# Editing a helical minibinder against a bacterial Beta-Ig-H3/fasciclin protein

The binder covers a largely hydrophobic, mostly helical surface of a bacterial Beta-Ig-H3/fasciclin protein, with acidic side chains along its rim.

Target sequence: MPDLLDTAINAGCFTTLVDAINAASMAQALKTEGPFTVFAPTDEAFSKLPSGTVETLLENIPDLIAILRYHIIPDQIILAADIPQNQSLETSEGSSVKIQVSDDSIHINEAKVINTDVKADNGVIHVIDSVIIPQSMGKLLALN

Starting binder, 68 residues: SNSKLSEKEREELRKKIVANAEKLIKKGDDAALLAFLLFEVIEVGMKDEKLAKESLKEIKEIYKKVKN

Predicted complex (target, then binder):
């Protein structure tokens, strides 16, 4: 079974993201223990961020790192059927995401899950339509 | 546990991360750059956060120079 990167490529949802991840191929040598559950924004999700977001995040690198870890649930594979309804999941950042499940949708905080259970050797990917941000930093990206 | 890359390995990875980011900066594709920054730190930063921070600082300086 392909890993998370190969799975994202095969799904066709992440052309810009896949190019970026291919550039980081040496990072595979660091070996993560996995397994992981990753909430992966689409290219469109990243384009929704305000102008100046790259500059803002580069001026506060700890915030950038925190946002990235907020997209990861460590040490477990959580399939869509196993997502706890109306509860929270603790992220690698340390704070939690709020899960809201209805008949027609799953939301992680404000982000809608648009594809689920994209499986890989070292984890599972759920594709989201917006970048999720820890509540303590939400105003940082809105400040333009 | 066995956490740290050798100094040579860290330097090689830093240069590769920075070079890849520079290509995206010169293309002017901020969405691709942000995606690279966000997901590169997932893989690198979980193992060697200092390396990720050093790389991001260098990328910041390149971004400023190209955007001038």
């Amino acid at each position: 079974m392909p890993d998370l990167l190969d799975t994202a490529i095969n799904a066709g949802c992440f052309t810009t993201l896949v190019d970026a991840i291919n550039a980081a191929s040496m990072a595979q040598a660091l070996k993560t223990e996995g397994p992981f559950t990753v909430f992966a924004p689409t290219d469109e999700a990243f384009s929704k961020l305000p102008s100046g977001t790259v500059e803002t995040l580069l001026e506060n690198i700890p915030d950038l790192i925190a946002i990235l870890r907020y997209h990861i649930i460590p040490d477990q594979i959580i399939l869509a059927a196993d997502i706890p309804q109306n509860q929270s999941l603790e992220t690698s950042e340390g704070s939690s995401v709020k899960i809201q499940v209805s008949d027609d949708s799953i939301h992680i905080n404000e982000a809608k899950v648009i594809n689920t259970d994209v499986k890989a050797d070292n984890g599972v990917i759920h594709v989201i339509d917006s970048v999720i941000i820890p509540q303590s930093m939400g105003k940082l990206l809105a400040l333009n | 546990s066995n956490s740290k890359l050798s100094e040579k390995e860290r330097e090689e990875l830093r240069k590769k991360i920075v070079a890849n980011a520079e290509k995206l900066i010169k293309k002017g594709d901020d969405a691709a750059l942000l995606a690279f920054l966000l997901f590169e730190v997932i893989e690198v930063g979980m193992k060697d956060e200092k390396l990720a921070k050093e790389s991001l600082k260098e990328i910041k300086e390149i971004y400023k120079k190209v955007k001038n």

The binder's second helix initially lies across target L17, I21, F46, V54 and L68. Its first helix reaches target A23 and M26, and its third meets target V54 through I61. Every structure and binding effect here is a model's plausible estimate, and none has been measured. Each variant is built on the best design so far, the incumbent, and compared with it. Edited positions always belong to the binder.

## A32N/V44M

A32N/V44M leaves predicted binding about the same. On helix 2, A32 rests against target T16, whereas asparagine only grazes that area. The longer M44 trades target L30 for M26. The pose shifts and binder A35 and F39 reach target F14, without a net benefit. The starting design remains the incumbent.

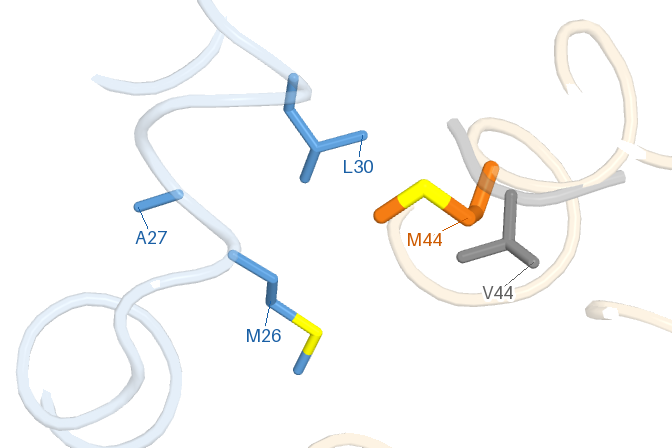
V44M near target M26, A27 and L30, with the old side chain gray, the new one orange and target residues blue. These views use one predicted model apiece and draw its polar contacts as dashes; the discussion ignores those that don't recur across predictions.

## L13I/A32G

L13I/A32G is predicted to bind more tightly. In helix 1, position 13 gives up packing on target M26 for a faint touch on L30, while G32 loses the contact with target T16. The pose shifts, bringing binder L56 against target I65. The gain may come from this reseating, since both edited positions lose contact. This variant becomes the incumbent.

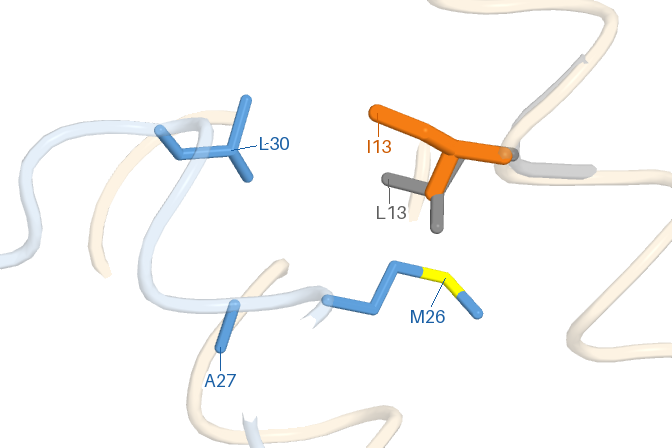
L13I beside target M26, A27 and L30.

## K27D/D29V

K27D/D29V is expected to be a much weaker binder. Neither K27, in helix 1, nor D29, in the following loop, holds a steady target contact, and the variant has no reliable pose. Lost contacts cannot explain this. Reversing one charge and removing an aspartate that could cap helix 2 may disturb the binder's own fold.

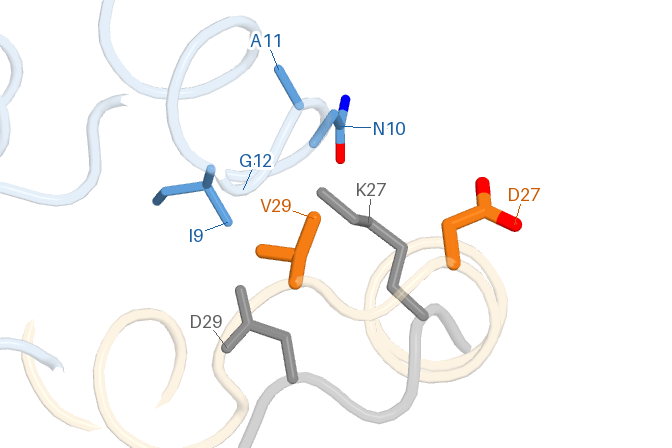
K27D/D29V overlaid on the incumbent's pose, with target I9, N10, A11 and G12.

## I13A/L38Q

For I13A/L38Q, the predicted effect is negative. Alanine loses position 13's light touch on target L30. In the middle of helix 2, L38 packs against target A40 and L68, while glutamine meets H71 instead. A polar amide is probably a poor substitute on this nonpolar patch, though the alanine may share the cost.

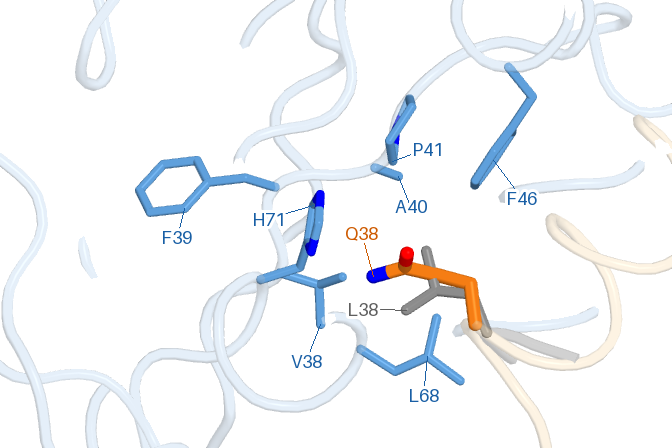
L38Q among target A40, F46, L68 and H71.

## L24R/A31L

L24R/A31L is predicted to destabilize the complex. L24, in helix 1, has no steady target contact, and arginine only brushes target D19. Near the start of helix 2, position 31 moves from target D43 to F46 and S47. Some packing is gained elsewhere, but binder Y63 loses its hydrogen bond to target E55. That loss, or the removal of a leucine supporting the fold, may outweigh the gains.

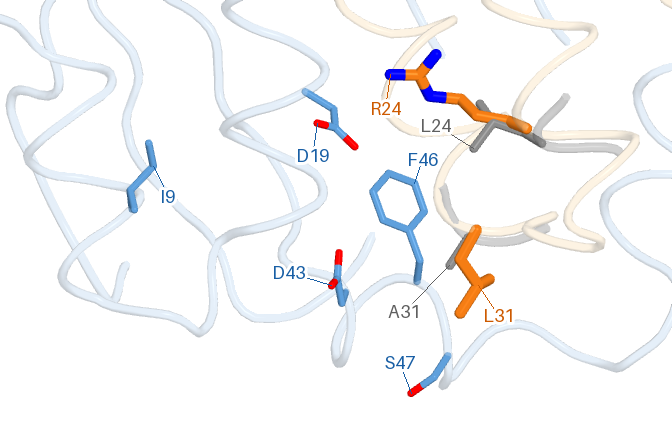
L24R/A31L with target D19, D43, F46 and S47.

## A31M/A35K

A31M/A35K is predicted to bind more weakly. The two alanines sit a turn apart on helix 2, against target D43 and F46 respectively. With long side chains at both positions, the model cannot place the binder with confidence. Crowding is a plausible cause, as is the cost of burying lysine's charge beside an aromatic ring.

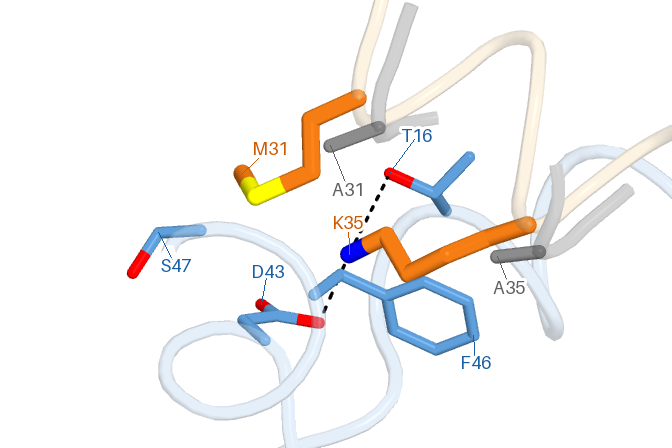
A31M/A35K near target T16, D43, F46 and S47.

## D30P/E43Q

The predicted effect of D30P/E43Q is negative. At the start of helix 2, D30 packs on target V54 but lies near the like-charged E55. Further along, E43 skims target A24 and T32. Removing both charges leaves the pose uncertain, so any relief from repulsion appears insufficient. Proline's rigid backbone may alter how the helix begins.

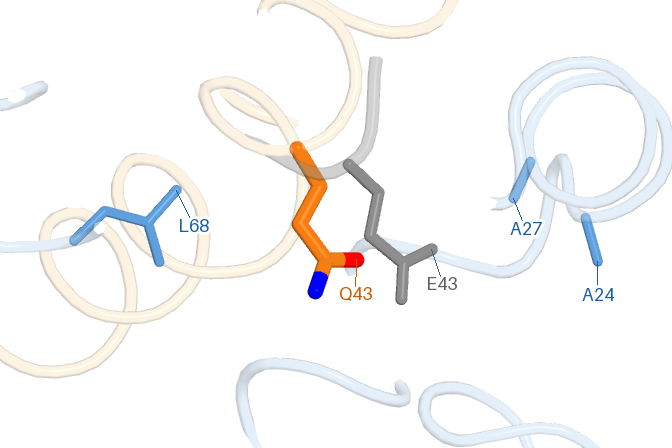
E43Q with target A24, A27 and L68.

## L24D/A35V

L24D/A35V is predicted to destabilize the complex severely. L24 has no steady target contact, A35 lies against target F46, and no dependable pose emerges after the edits. Branched valine may fit poorly where alanine sat. A charge at position 24, now accompanying a predicted loss for the second time, could also unsettle the binder's helical packing.

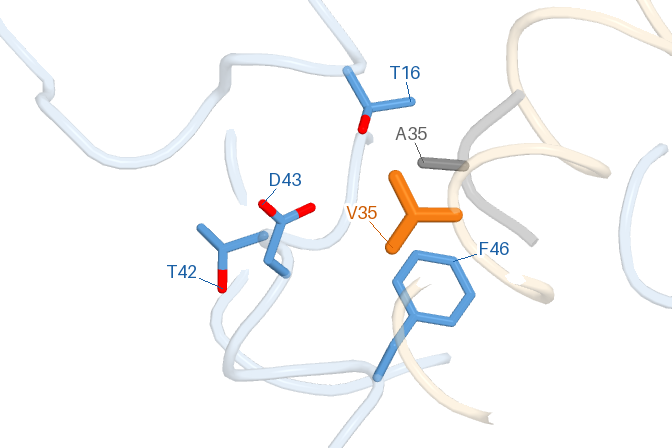
A35V among target T16, T42, D43 and F46.

## I17V/L33F

I17V/L33F is expected to be a weaker binder. Position 17, in helix 1, has no steady target contact in either form. On helix 2, L33 just reaches target V54, whereas phenylalanine packs on both V54 and L58. The added contacts do not account for the decline, which may arise within the binder.

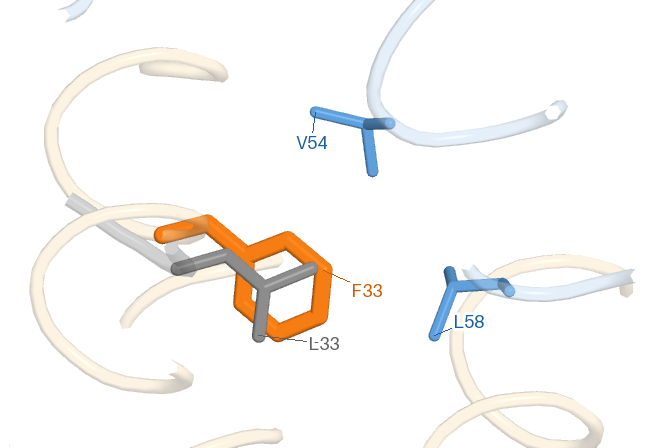
L33F beside target V54 and L58.

## L5D/K60R

With L5D/K60R, the complex is predicted to be less stable. Aspartate in the N-terminal loop loses leucine's packing on target L30. On helix 3, arginine still lies against target L58 and E59 but lacks lysine's salt bridge to E59, so keeping the charge does not preserve the pairing. The pose shifts, and binder Y63 loses its hydrogen bond to target E55. Any of these losses could contribute.

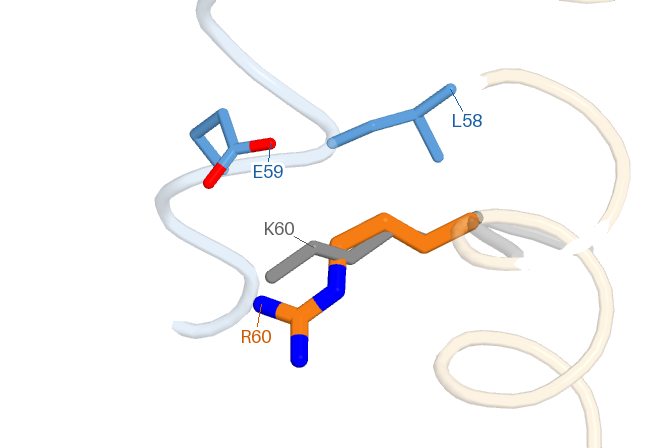
K60R next to target L58 and E59.

## I42E/Y63M

I42E/Y63M is predicted to bind far more weakly. I42, on helix 2, packs against target I72. Y63, on helix 3, covers target V54, E55 and L58 and hydrogen-bonds to E55. The variant has no trustworthy pose. Glutamate brings charge to a hydrophobic contact, and methionine lacks tyrosine's ring and hydroxyl, so both edits are plausible causes.

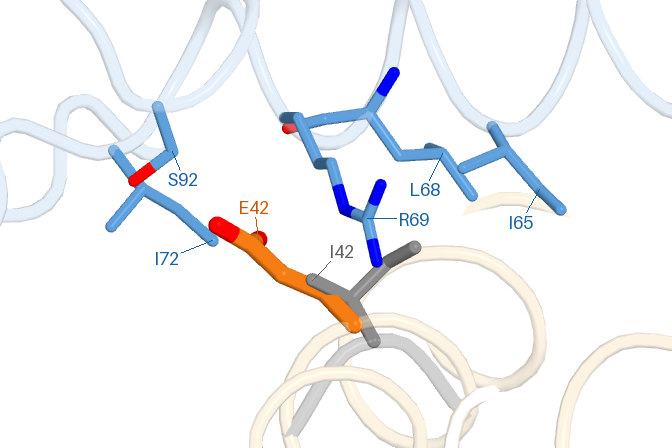
I42E superimposed on the incumbent's pose, with target I65, L68, R69, I72 and S92.

## L34N/K67R

L34N/K67R has a strongly negative predicted effect. L34 packs from helix 2 onto target F46 and V54, while K67, near the binder's C-terminus, makes no steady contact. The variant's placement is unresolved. Asparagine is the likelier cause, since it puts a polar group between two hydrophobic side chains, although it is not tested alone.

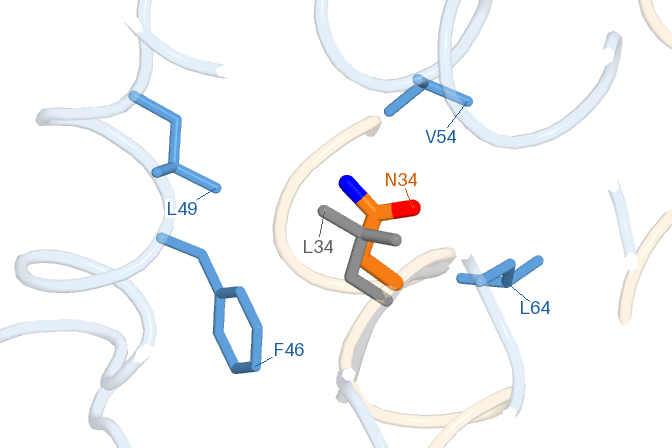
L34N laid onto the incumbent's pose, near target F46, L49, V54 and L64.

## S3Y/V41I

S3Y/V41I is predicted to stabilize the complex. Neither original residue has a steady target contact. Tyrosine in the N-terminal loop now lies on target K31, and isoleucine's extra carbon lets helix 2 reach target L68. Binder S1 gains a hydrogen bond to target E33, and binder D30 no longer sits close to target E55. These changes apparently outweigh losing the bonds from binder E49 to target R69 and binder Y63 to target E55. Both edits pass into the new incumbent.

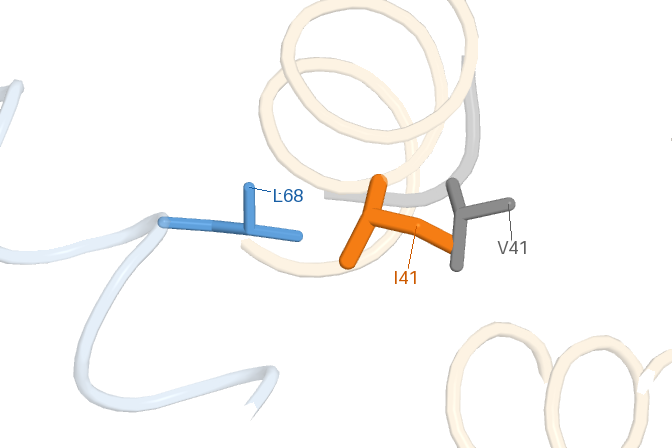
V41I beside target L68.

## L38E/E49F

L38E/E49F is expected to be a far weaker binder. L38 packs against target L68 and H71, while E49, on helix 3, only grazes target R69. No confident arrangement is found for the variant. As with glutamine earlier, a polar residue at position 38 seems ill suited to this patch, and burying a charge would cost more. The phenylalanine's share is unknown.

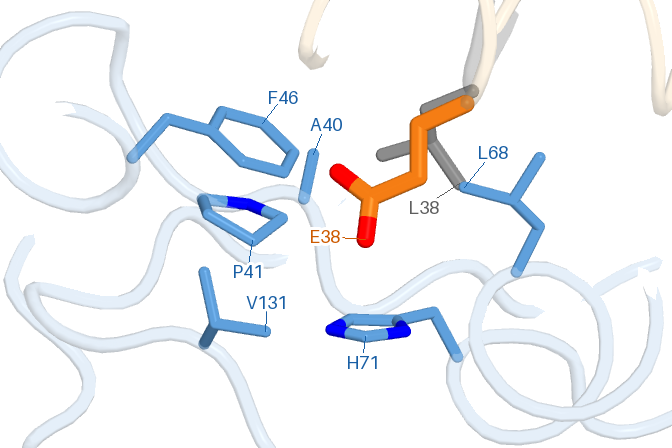
L38E overlaid on the incumbent's pose, among target A40, F46, L68 and H71.

## A35S/E40M

For A35S/E40M, the predicted effect is positive. A35 packs on target F14 and F46. Serine gives up F14 but keeps F46 and adds a hydrogen bond to target D43. Unlike lysine or valine, it stays close to alanine's size, which may let its hydroxyl fit. Also on helix 2, E40 brushes target A24, while methionine makes no steady contact. Removing that charge could help too, so the credit cannot be divided. The pair is carried forward, despite a few lost contacts on the binder's N-terminal segment and helix 1.

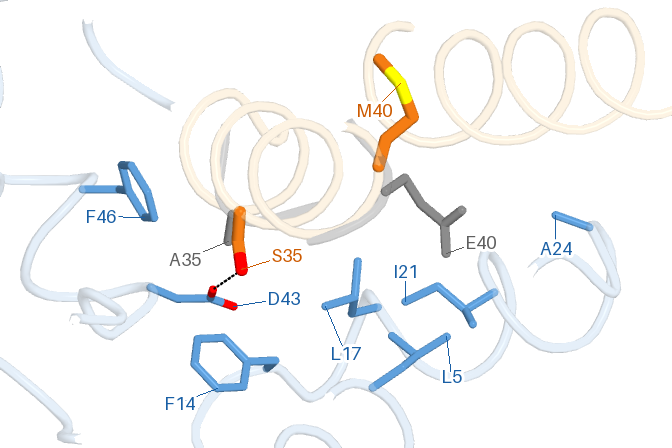
A35S/E40M with target F14, A24, D43 and F46.

## L37G/I42Q

L37G/I42Q is predicted to bind much more weakly. On helix 2, L37 lightly touches target L64 and L68, and I42 packs against target V38 and I72. The variant lacks a reliable pose. Glycine may loosen the helix, while glutamine, like glutamate before it, brings polar atoms to a hydrophobic site.

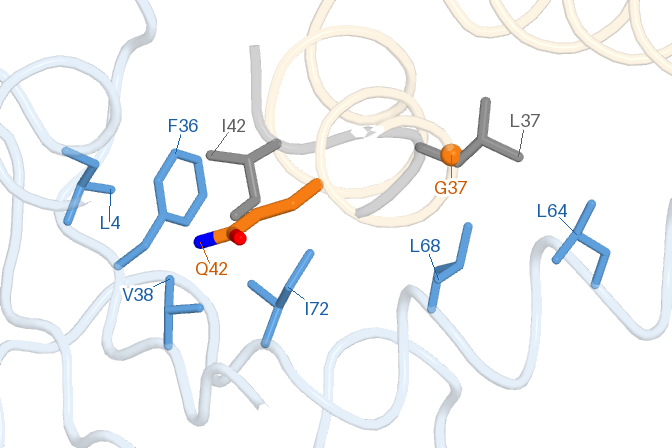
L37G/I42Q placed on the incumbent's pose, with target V38, L64, L68 and I72.

## L34M/L37H

L34M/L37H is predicted to destabilize the complex greatly. L34 sits on target F46 and V54, L37 skims target L64 and L68, and the edited binder cannot be placed confidently. Methionine remains hydrophobic but lacks leucine's branched shape, and histidine adds a polar ring. Either could disrupt the packing of helix 2.

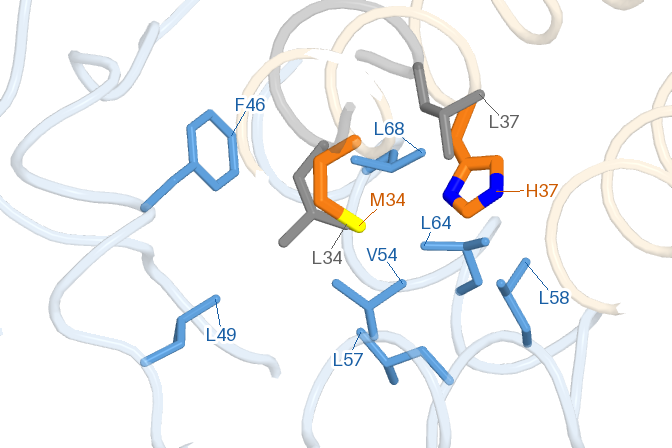
L34M/L37H superimposed on the incumbent's pose, near target F46, V54, L64 and L68.

## The resulting design

The best design carries S3Y/L13I/A32G/A35S/E40M/V41I. It is predicted to bind far more tightly than the start, with a confidently modelled interface.

Final binder: SNYKLSEKEREEIRKKIVANAEKLIKKGDDAGLLSFLLFMIIEVGMKDEKLAKESLKEIKEIYKKVKN

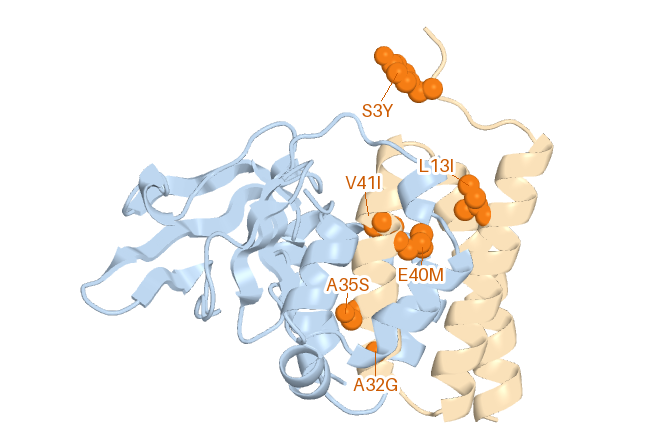
The final complex, with the target pale blue, the binder pale orange and side chains that differ from the start as orange spheres.

## What this target wants from a binder

The predictions favor a hydrophobic face on binder helix 2. Its L34 covers target F46 and V54, L38 and I41 meet target L68, and I42 reaches target V38 and I72. Binder F36 and F39, neither of them edited, pack around target L17 and I21 and target L5, F14 and I125, respectively. Small side chains appear to suit binder positions 31 and 35, with serine at 35 offering a hydrogen bond to target D43.

On helix 3, the favored design keeps hydrophobic L56 against target I61, L64 and I65, and aromatic Y63 over target V54 and L58. Lysines pair with the acidic rim: binder K60 and K64 with target E59, and helix 1's K23 with target D19.

The predictions argue against polar or charged residues at binder positions 34, 38 and 42, larger side chains at 31 and 35, and glycine or histidine at 37. They also suggest caution at positions 24, 27 and 29, which may support the fold. Because every edit comes with a partner, these preferences are inferences about the individual positions.